The target is an E2 ubiquitin-conjugating enzyme from a bilaterian animal: MSSTNSTSQSALLLKRQLQDLKRSPVEGFSAGLRGDVEDIYKWEVVVLGPPDTPYEGGVFRATLDFPVDYPQRPPKMRFTSKIWHPNIDINGNVCISILHEPGDDRYGYEKPEERWLPVHTVETILLSVISMLADPNYESPANVDAAKMLRENYPAFKKKVAECVRRTQEEI

The starting design is a 70-residue minibinder: ESEVTLIDALAELLAQLLRKLRRVERAARNSKNRREKRELRREARRVRRLIRAVIRLIRRAIRRQRRRRR

Folding the sequences together gives this model.
């Protein structure tokens, strides 16, 4: 790492959190720096679809982009693999309350304690993503069509997800 | 792009799954509760499915890496 921010408190915290994840991984996740940029603020995550869910067998890729003032503000998480889910928009952005800044008017319906807090870590984010995948939530869908399909036509939802799963396997 | 990173990630995931399989299989052998034993065997089958899938993906990634180097 050779940036002007190499000694910042954010960078040191992220190095520690990456080390913690390597030592004690969140089951089903592999996290590392994006190799082409070698920047502690830009991570790549590989997620195994949990067993006994529609996502089983998928190998989904995602990025985490951290702000320079982490942990004051949350990172942005984006799936680069195609995935069909109520809380992941068509561009792959993960839209769950833990990743939303307090005071963002777009999410005024969320309670402040449900949003991002500086006590959160990459581990807590990944655990929230597991929960999201294992038990989809329709309260504030980022993908209205996926949420509607999940509620009204679960077989169609499963078929759409299975297509995503197969695609992750074939794209390797 | 990130083929080396992907192979490393898949290898890490495989190692996680192999450790989990050993733990689950040991627990199943040691369990005296029929229902618990059945549940652990089911879990072992799920883990084995994932292991096979990950091994296939590693092989595919290695083949793609070799093709690009030529």
């Amino acid at each position: 790492m050779s940036s002007t921010n190499s000694t910042s408190q954010s960078a040191l915290l992220l190095k520690r959190q990456l080390q913690d994840l390597k030592r004690s991984p969140v089951e089903g996740f592999s996290a590392g720096l994006r190799g082409d940029v070698e920047d502690i603020y830009k991570w790549e995550v590989v997620v195994l679809g949990p067993p006994d869910t529609p996502y089983e067998g998928g190998v989904f890729r995602a990025t985490l982009d951290f702000p320079v003032d982490y942990p004051q503000r949350p990172p942005k998480m984006r799936f680069t693999s195609k995935i069909w889910h109520p809380n992941i928009d068509i561009n792959g952005n993960v839209c769950i309350s833990i990743l939303h800044e307090p005071g963002d008017d777009r999410y005024g319906y969320e309670k402040p304690e449900e949003r991002w807090l500086p006590v959160h870590t990459v581990e807590t984010i990944l655990l929230s993503v597991i929960s999201m995948l294992a038990d989809p939530n329709y309260e504030s869908p980022a993908n209205v069509d996926a949420a509607k399909m999940l509620r009204e036509n679960y077989p169609a939802f499963k078929k759409k997800v299975a297509e995503c799963v197969r695609r992750t396997q074939e794209e390797i | 792009e990130s083929e080396v990173t992907l192979i490393d990630a898949l290898a890490e995931l495989l190692a996680q799954l192999l450790r989990k399989l050993r733990r689950v299989e040991r627990a199943a052998r040691n369990s005296k509760n029929r229902r618990e034993k059945r549940e652990l065997r089911r879990e072992a089958r799920r883990v084995r499915r994932l292991i096979r899938a990950v091994i296939r993906l590693i092989r595919r990634a290695i083949r793609r890496q070799r093709r690009r180097r030529r």

The binder lays two helices against the target. The first covers strand residues Phe29, Ser30, Val46 and Leu48 and the nearby loop around Glu27. The second reaches from the target's Pro51, Asp52 and Glu56 to Gln169 and Ile172 at the end of its chain. All structures and changes in binding described here come from computation, not experiment. Each step alters the current lead, the best design so far.

What happens with tyrosine in place of the binder's Lys20? The modelled interaction gets weaker, and the starting design stays. Lys20 forms a salt bridge with the target's Glu27, which a neutral ring cannot do. That loss may matter, though the variant has no reliable pose to check.

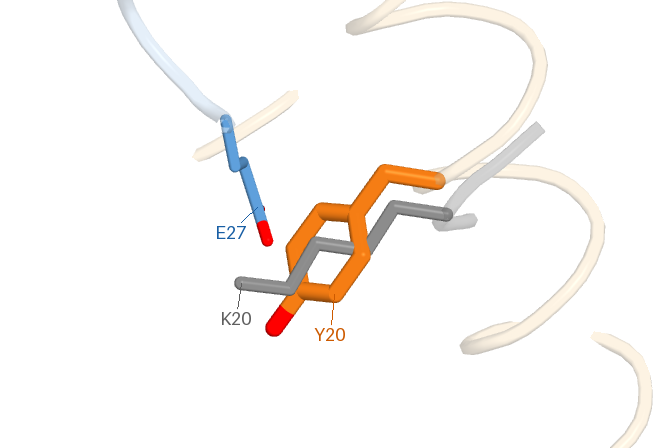
Tyrosine in place of Lys20 near Glu27, with the old side chain gray, the new one orange and target residues blue. Only one of the repeated predictions is pictured each time, with dashes for its possible hydrogen bonds; the text follows the consensus of the predictions, so the two can differ.

How does the binder fare with asparagine in place of Gln16, alanine in place of Leu50 and tyrosine in place of Arg64? Again the modelled interaction weakens. Gln16 hydrogen-bonds to the backbone of the target's Gly28 and Phe29, Leu50 rests on Pro51, and Arg64 bonds to the backbone of Glu171 and Ile172. Shorter side chains at 16 and 50 may fall short of their partners, but the pose is uncertain and no swap is isolated.

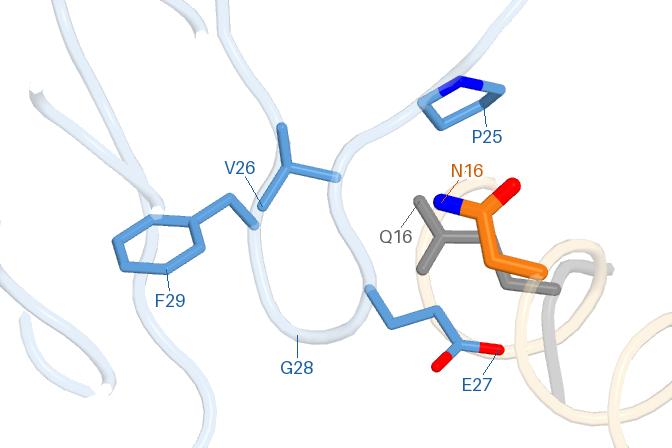
Asparagine in place of Gln16, beside target residues Pro25 to Phe29.

What does methionine in place of Ala9 do? The modelled interaction gets much stronger, and this design becomes the current lead. Alanine touches only the target's Val46. Methionine keeps that contact, adds Ser30, Ala31 and Glu44, and comes with a backbone hydrogen bond to Ser30. Its long, flexible side chain probably covers strand surface that alanine leaves bare. The second helix also gains contacts with the target's Gln169 and Glu170.

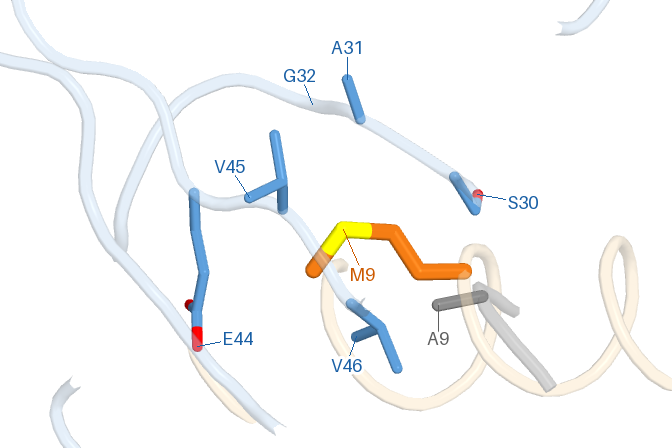
Methionine in place of Ala9, with the target's Ser30, Ala31, Glu44 and Val46.

What about phenylalanine in place of Leu17, glutamate in place of Lys20 and aspartate in place of Arg60? Together they make the modelled interaction much weaker, with no dependable pose. In the current lead, Leu17 lies on the target's Leu48, Lys20 only grazes Glu27, and Arg60 bonds to the backbone of Glu170. Both new acids would sit near target glutamates, so repulsion is plausible.

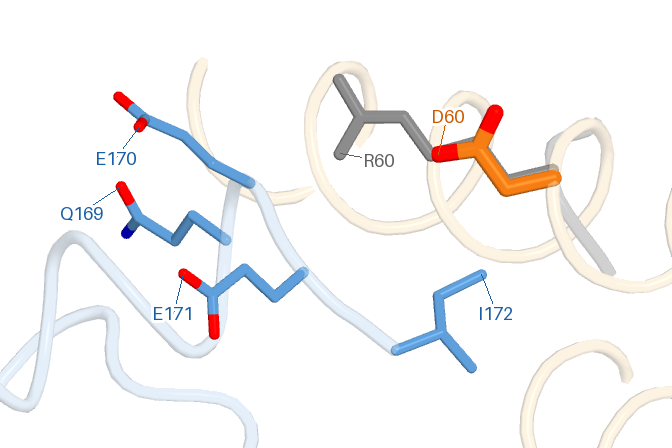
Aspartate in place of Arg60, beside target residues Gln169 to Ile172.

What comes of serine in place of Glu12, glutamine in place of Leu50 and tryptophan in place of Leu57? The modelled interaction weakens sharply. Ser12 lacks glutamate's hydrogen bond to the target's Ser30, and polar Gln50 hardly reaches Leu48, where leucine packs. Trp57 keeps Val59 and Gln169 but trades Ile172 for Thr168. Any of these could contribute.

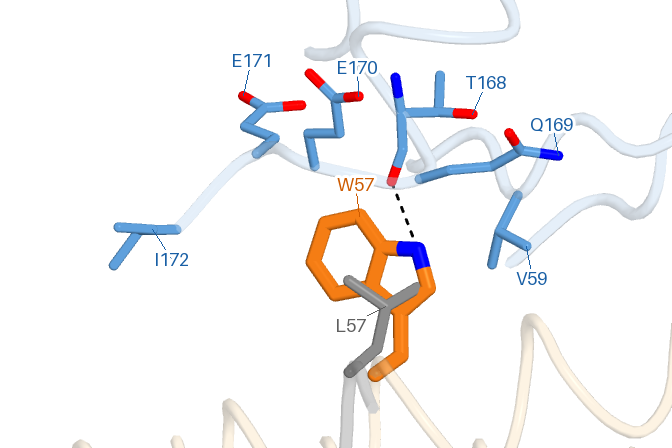
Tryptophan in place of Leu57, with the target's Val59, Thr168, Gln169 and Ile172.

Does isoleucine in place of Ala53 make a difference? The modelled interaction stays about the same, so the swap is not kept. Both residues touch only the target's Gln169, suggesting that there is room for the extra bulk but no new partner.

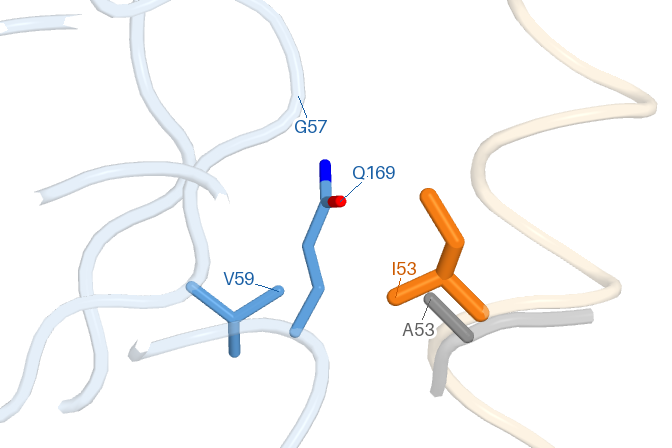
Isoleucine in place of Ala53, with the target's Gly57, Val59 and Gln169.

What follows from phenylalanine in place of Met9, methionine in place of Glu12 and isoleucine in place of Ala61? The modelled interaction is much weaker, and the binder's placement becomes uncertain. A rigid ring may not follow the target's strands as Met9 does, and Met12 gives up glutamate's bond to Ser30. Ala61 only brushes the target's Ile172, and the effect of enlarging it cannot be separated out.

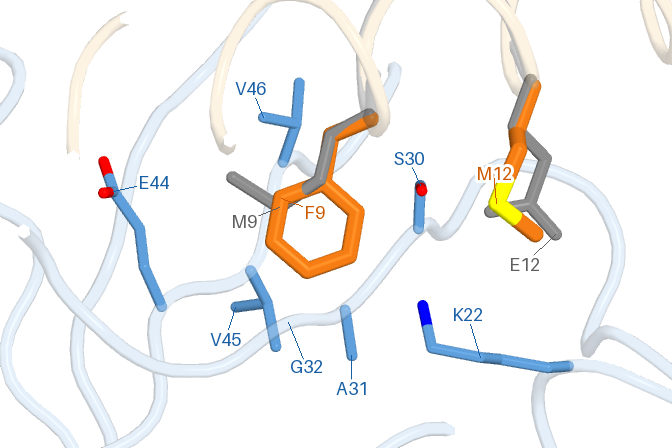
Phenylalanine in place of Met9 and methionine in place of Glu12, laid onto the earlier design's pose near the target's Lys22, Ser30 and Val46.

What if there is lysine in place of Leu13? This swap alone greatly weakens the modelled interaction and leaves no trustworthy pose. Leu13 nestles among the target's Gly28, Phe29, Ser30, Val46 and Leu48. Burying a charge in this largely nonpolar patch is probably costly.

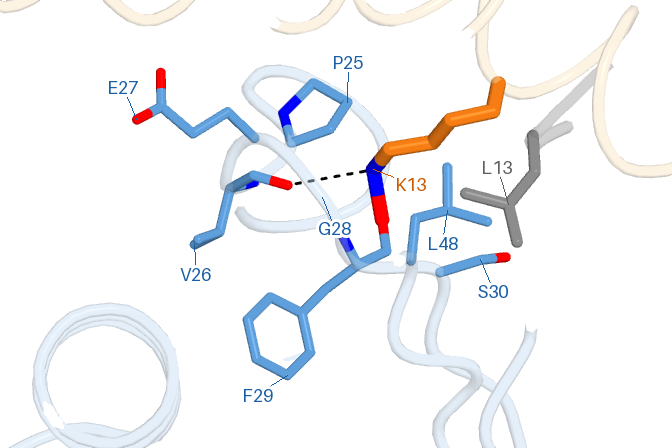
Lysine in place of Leu13, with the target's Gly28, Phe29, Ser30 and Leu48.

And glycine in place of Leu13? Here too the modelled interaction gets much weaker and the pose is unresolved. Glycine offers those five target residues no side chain and may loosen the helix. Both results suggest that the position needs nonpolar bulk.

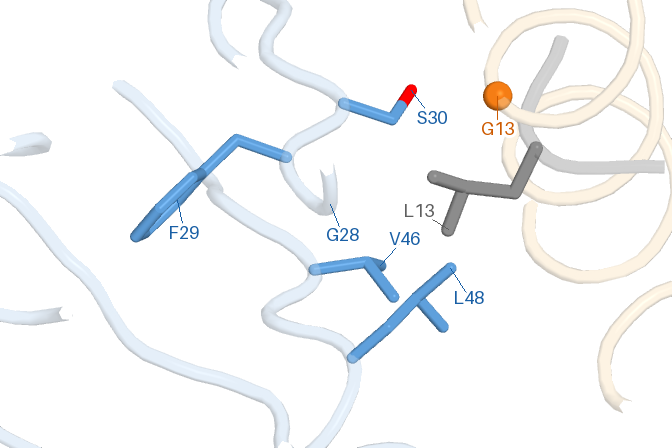
Glycine in place of Leu13, with the target's Gly28, Phe29, Ser30, Val46 and Leu48.

How do phenylalanine in place of Leu17, arginine in place of Lys20 and serine in place of Leu57 work out? The result is a far weaker modelled interaction. Phe17 adds contacts with the target's Glu27 and Gly28, but the binder's Leu13 loses Leu48. Arg20, like lysine, scarcely meets Glu27. Small, polar Ser57 keeps Ile172 but loses Val59 and Gln169. Thinner packing at 13 and 57 may outweigh the gains.

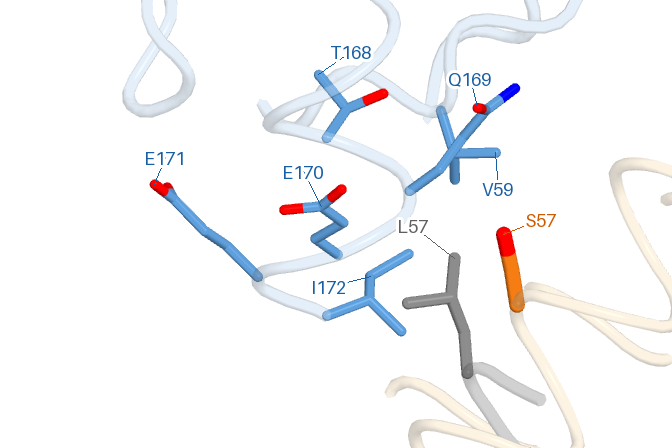
Serine in place of Leu57, with the target's Val59, Gln169 and Ile172.

What happens with aspartate in place of Glu12, threonine in place of Gln16 and leucine in place of Arg46? The modelled interaction becomes much weaker, without a credible pose. The shorter residues at 12 and 16 may miss the target's Ser30 and the Gly28–Phe29 backbone, while leucine cannot reproduce Arg46's salt bridge to Glu56.

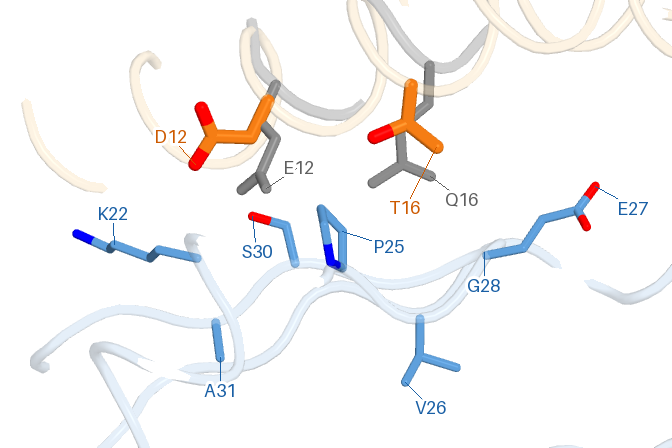
Aspartate in place of Glu12 and threonine in place of Gln16, near the target's Lys22, Gly28 and Ser30.

What do leucine in place of Thr5, isoleucine in place of Ala53 and methionine in place of Arg60 do together? The modelled interaction gets stronger, and all three enter the current lead. Leu5 keeps threonine's contact with the target's Gly32 and adds Arg34. Ile53 still touches Gln169, and Met60 keeps Ile172 while giving up Glu170. Elsewhere, the binder's Glu12 gains a salt bridge to Lys22, and its Arg56 bonds to the backbone of Gln169. Ile53 alone made little difference earlier, which points toward the other swaps without singling one out.

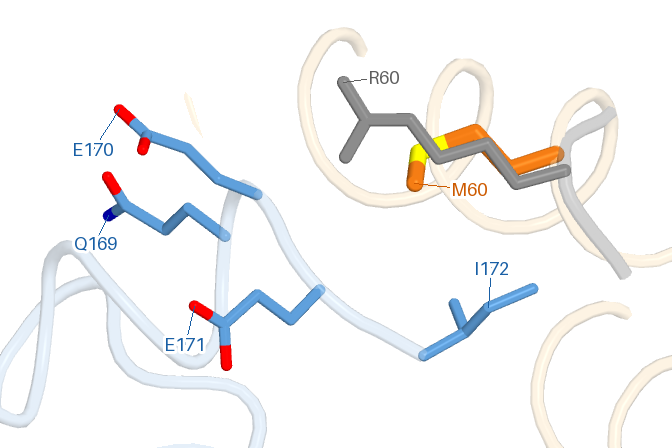
Methionine in place of Arg60, beside target residues Gln169 to Ile172.

What about glutamate in place of Met9, valine in place of Glu12 and asparagine in place of Gln16? These leave the modelled interaction far weaker and the pose in doubt. Glu9 would bring a charge against the target's Val46 and close to its acidic Glu44. Val12 cannot bond to Lys22 or Ser30, and Asn16 may be too short for the Gly28–Phe29 backbone. Their separate effects are unknown.

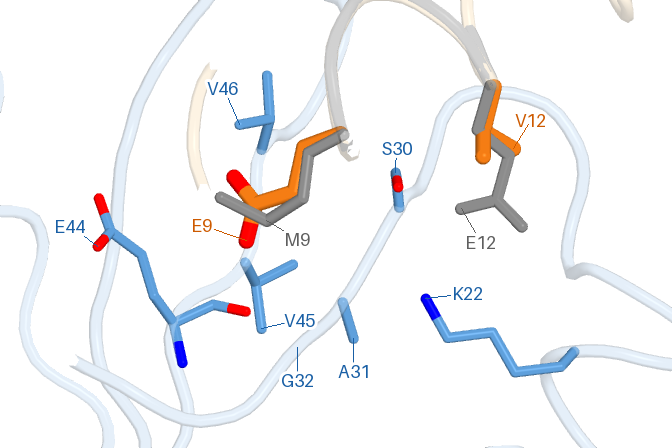
Glutamate in place of Met9 and valine in place of Glu12, laid onto the earlier design's pose near the target's Lys22, Ser30, Glu44 and Val46.

How does the binder respond to phenylalanine in place of Leu5, isoleucine in place of Glu12 and isoleucine in place of Leu17? Its modelled interaction gets weaker. Phe5 keeps the target's Arg34 but shifts from Gly32 to Gly35. Ile12 touches Ser30 without bonding to it or to Lys22, and Ile17 still meets Leu48. The contacts do not settle which swap is responsible.

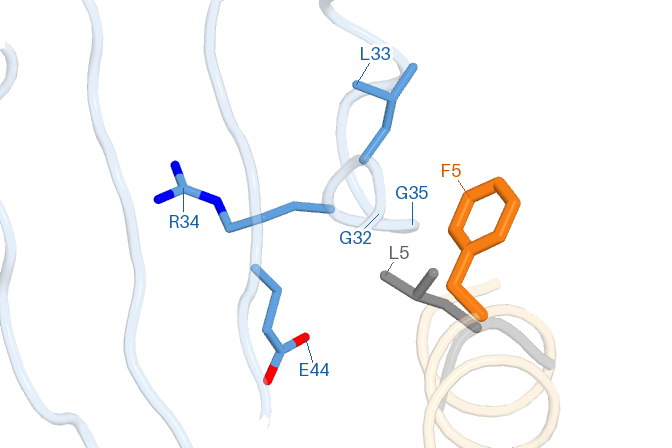
Phenylalanine in place of Leu5, with the target's Gly32, Arg34 and Gly35.

What does tryptophan in place of Leu57 do by itself? It makes the modelled interaction much weaker. The ring keeps the target's Val59, reaches Arg61 and hydrogen-bonds to the backbone of Thr168, but loses Gln169 and Ile172. The binder's Leu6 also loses Ile172. Tryptophan seems too bulky to fit the target's chain end as leucine does, and the new bond does not compensate.

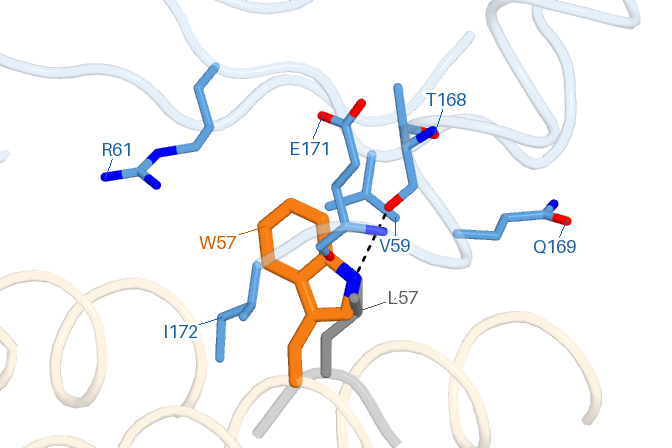
Tryptophan in place of Leu57, with the target's Val59, Arg61, Thr168, Gln169 and Ile172.

Does aspartate in place of Arg56 change anything? The modelled interaction is essentially unchanged, and the current lead stands. Arginine's hydrogen bond to the backbone of the target's Gln169 disappears, and aspartate finds no lasting partner, so that bond appears dispensable.

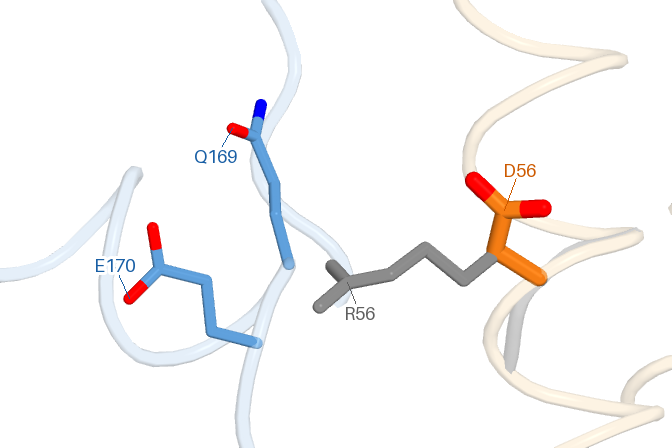
Aspartate in place of Arg56, near the target's Gln169 and Glu170.

What is the effect of glutamine in place of Glu12? The modelled interaction holds roughly steady, and the swap is not adopted. Glutamine rests on the target's Ser30, losing both the hydrogen bond to it and the salt bridge to Lys22. These bonds therefore seem inessential, and their loss alone is unlikely to explain the earlier combinations involving this position.

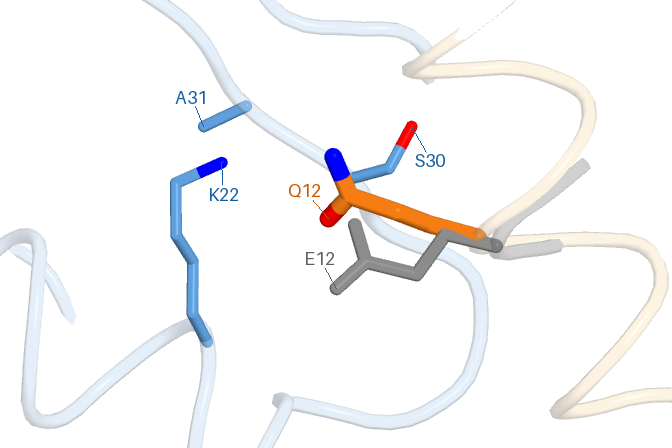
Glutamine in place of Glu12, with the target's Lys22, Ser30 and Ala31.

The best design carries Leu5, Met9, Ile53 and Met60. It has a confidently predicted interface and a much stronger modelled interaction than the start: ESEVLLIDMLAELLAQLLRKLRRVERAARNSKNRREKRELRREARRVRRLIRIVIRLIRMAIRRQRRRRR

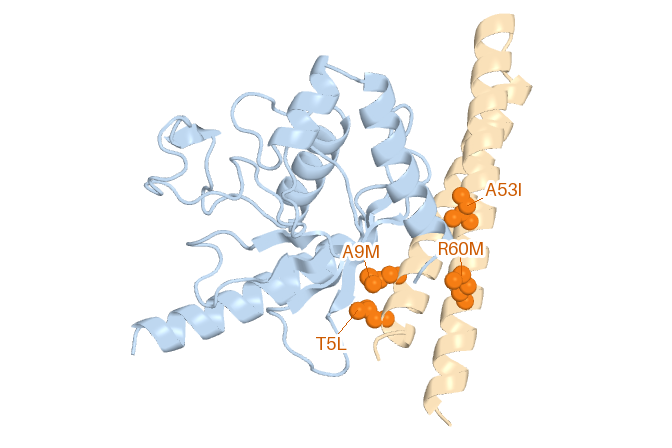
The whole final complex, with the target pale blue, the binder pale orange and side chains that differ from the start as orange spheres.

The predictions favor well-fitted nonpolar side chains at three binder positions: flexible methionine at 9 across the target's Ser30, Ala31 and Val46, leucine at 13 against Phe29, Val46 and Leu48, and leucine at 57 among Val59, Gln169 and Ile172. They argue against a charge or a gap at 13 and a bulky ring at 57.

Evidence from combined swaps is less certain. It favors Leu5 with Met60, and keeping Gln16 for backbone hydrogen bonds, Leu17 and Leu50 against the target's Leu48, and Arg46 beside its Asp52 and Glu56. It also cautions against new acids near the target's glutamates and against tiny polar side chains at 57. Tyrosine at 20 is disfavored on its own, while 53, 56 and 12 tolerate isoleucine, aspartate and glutamine respectively. Overall, the predictions reward close nonpolar fit more consistently than individual salt bridges or hydrogen bonds.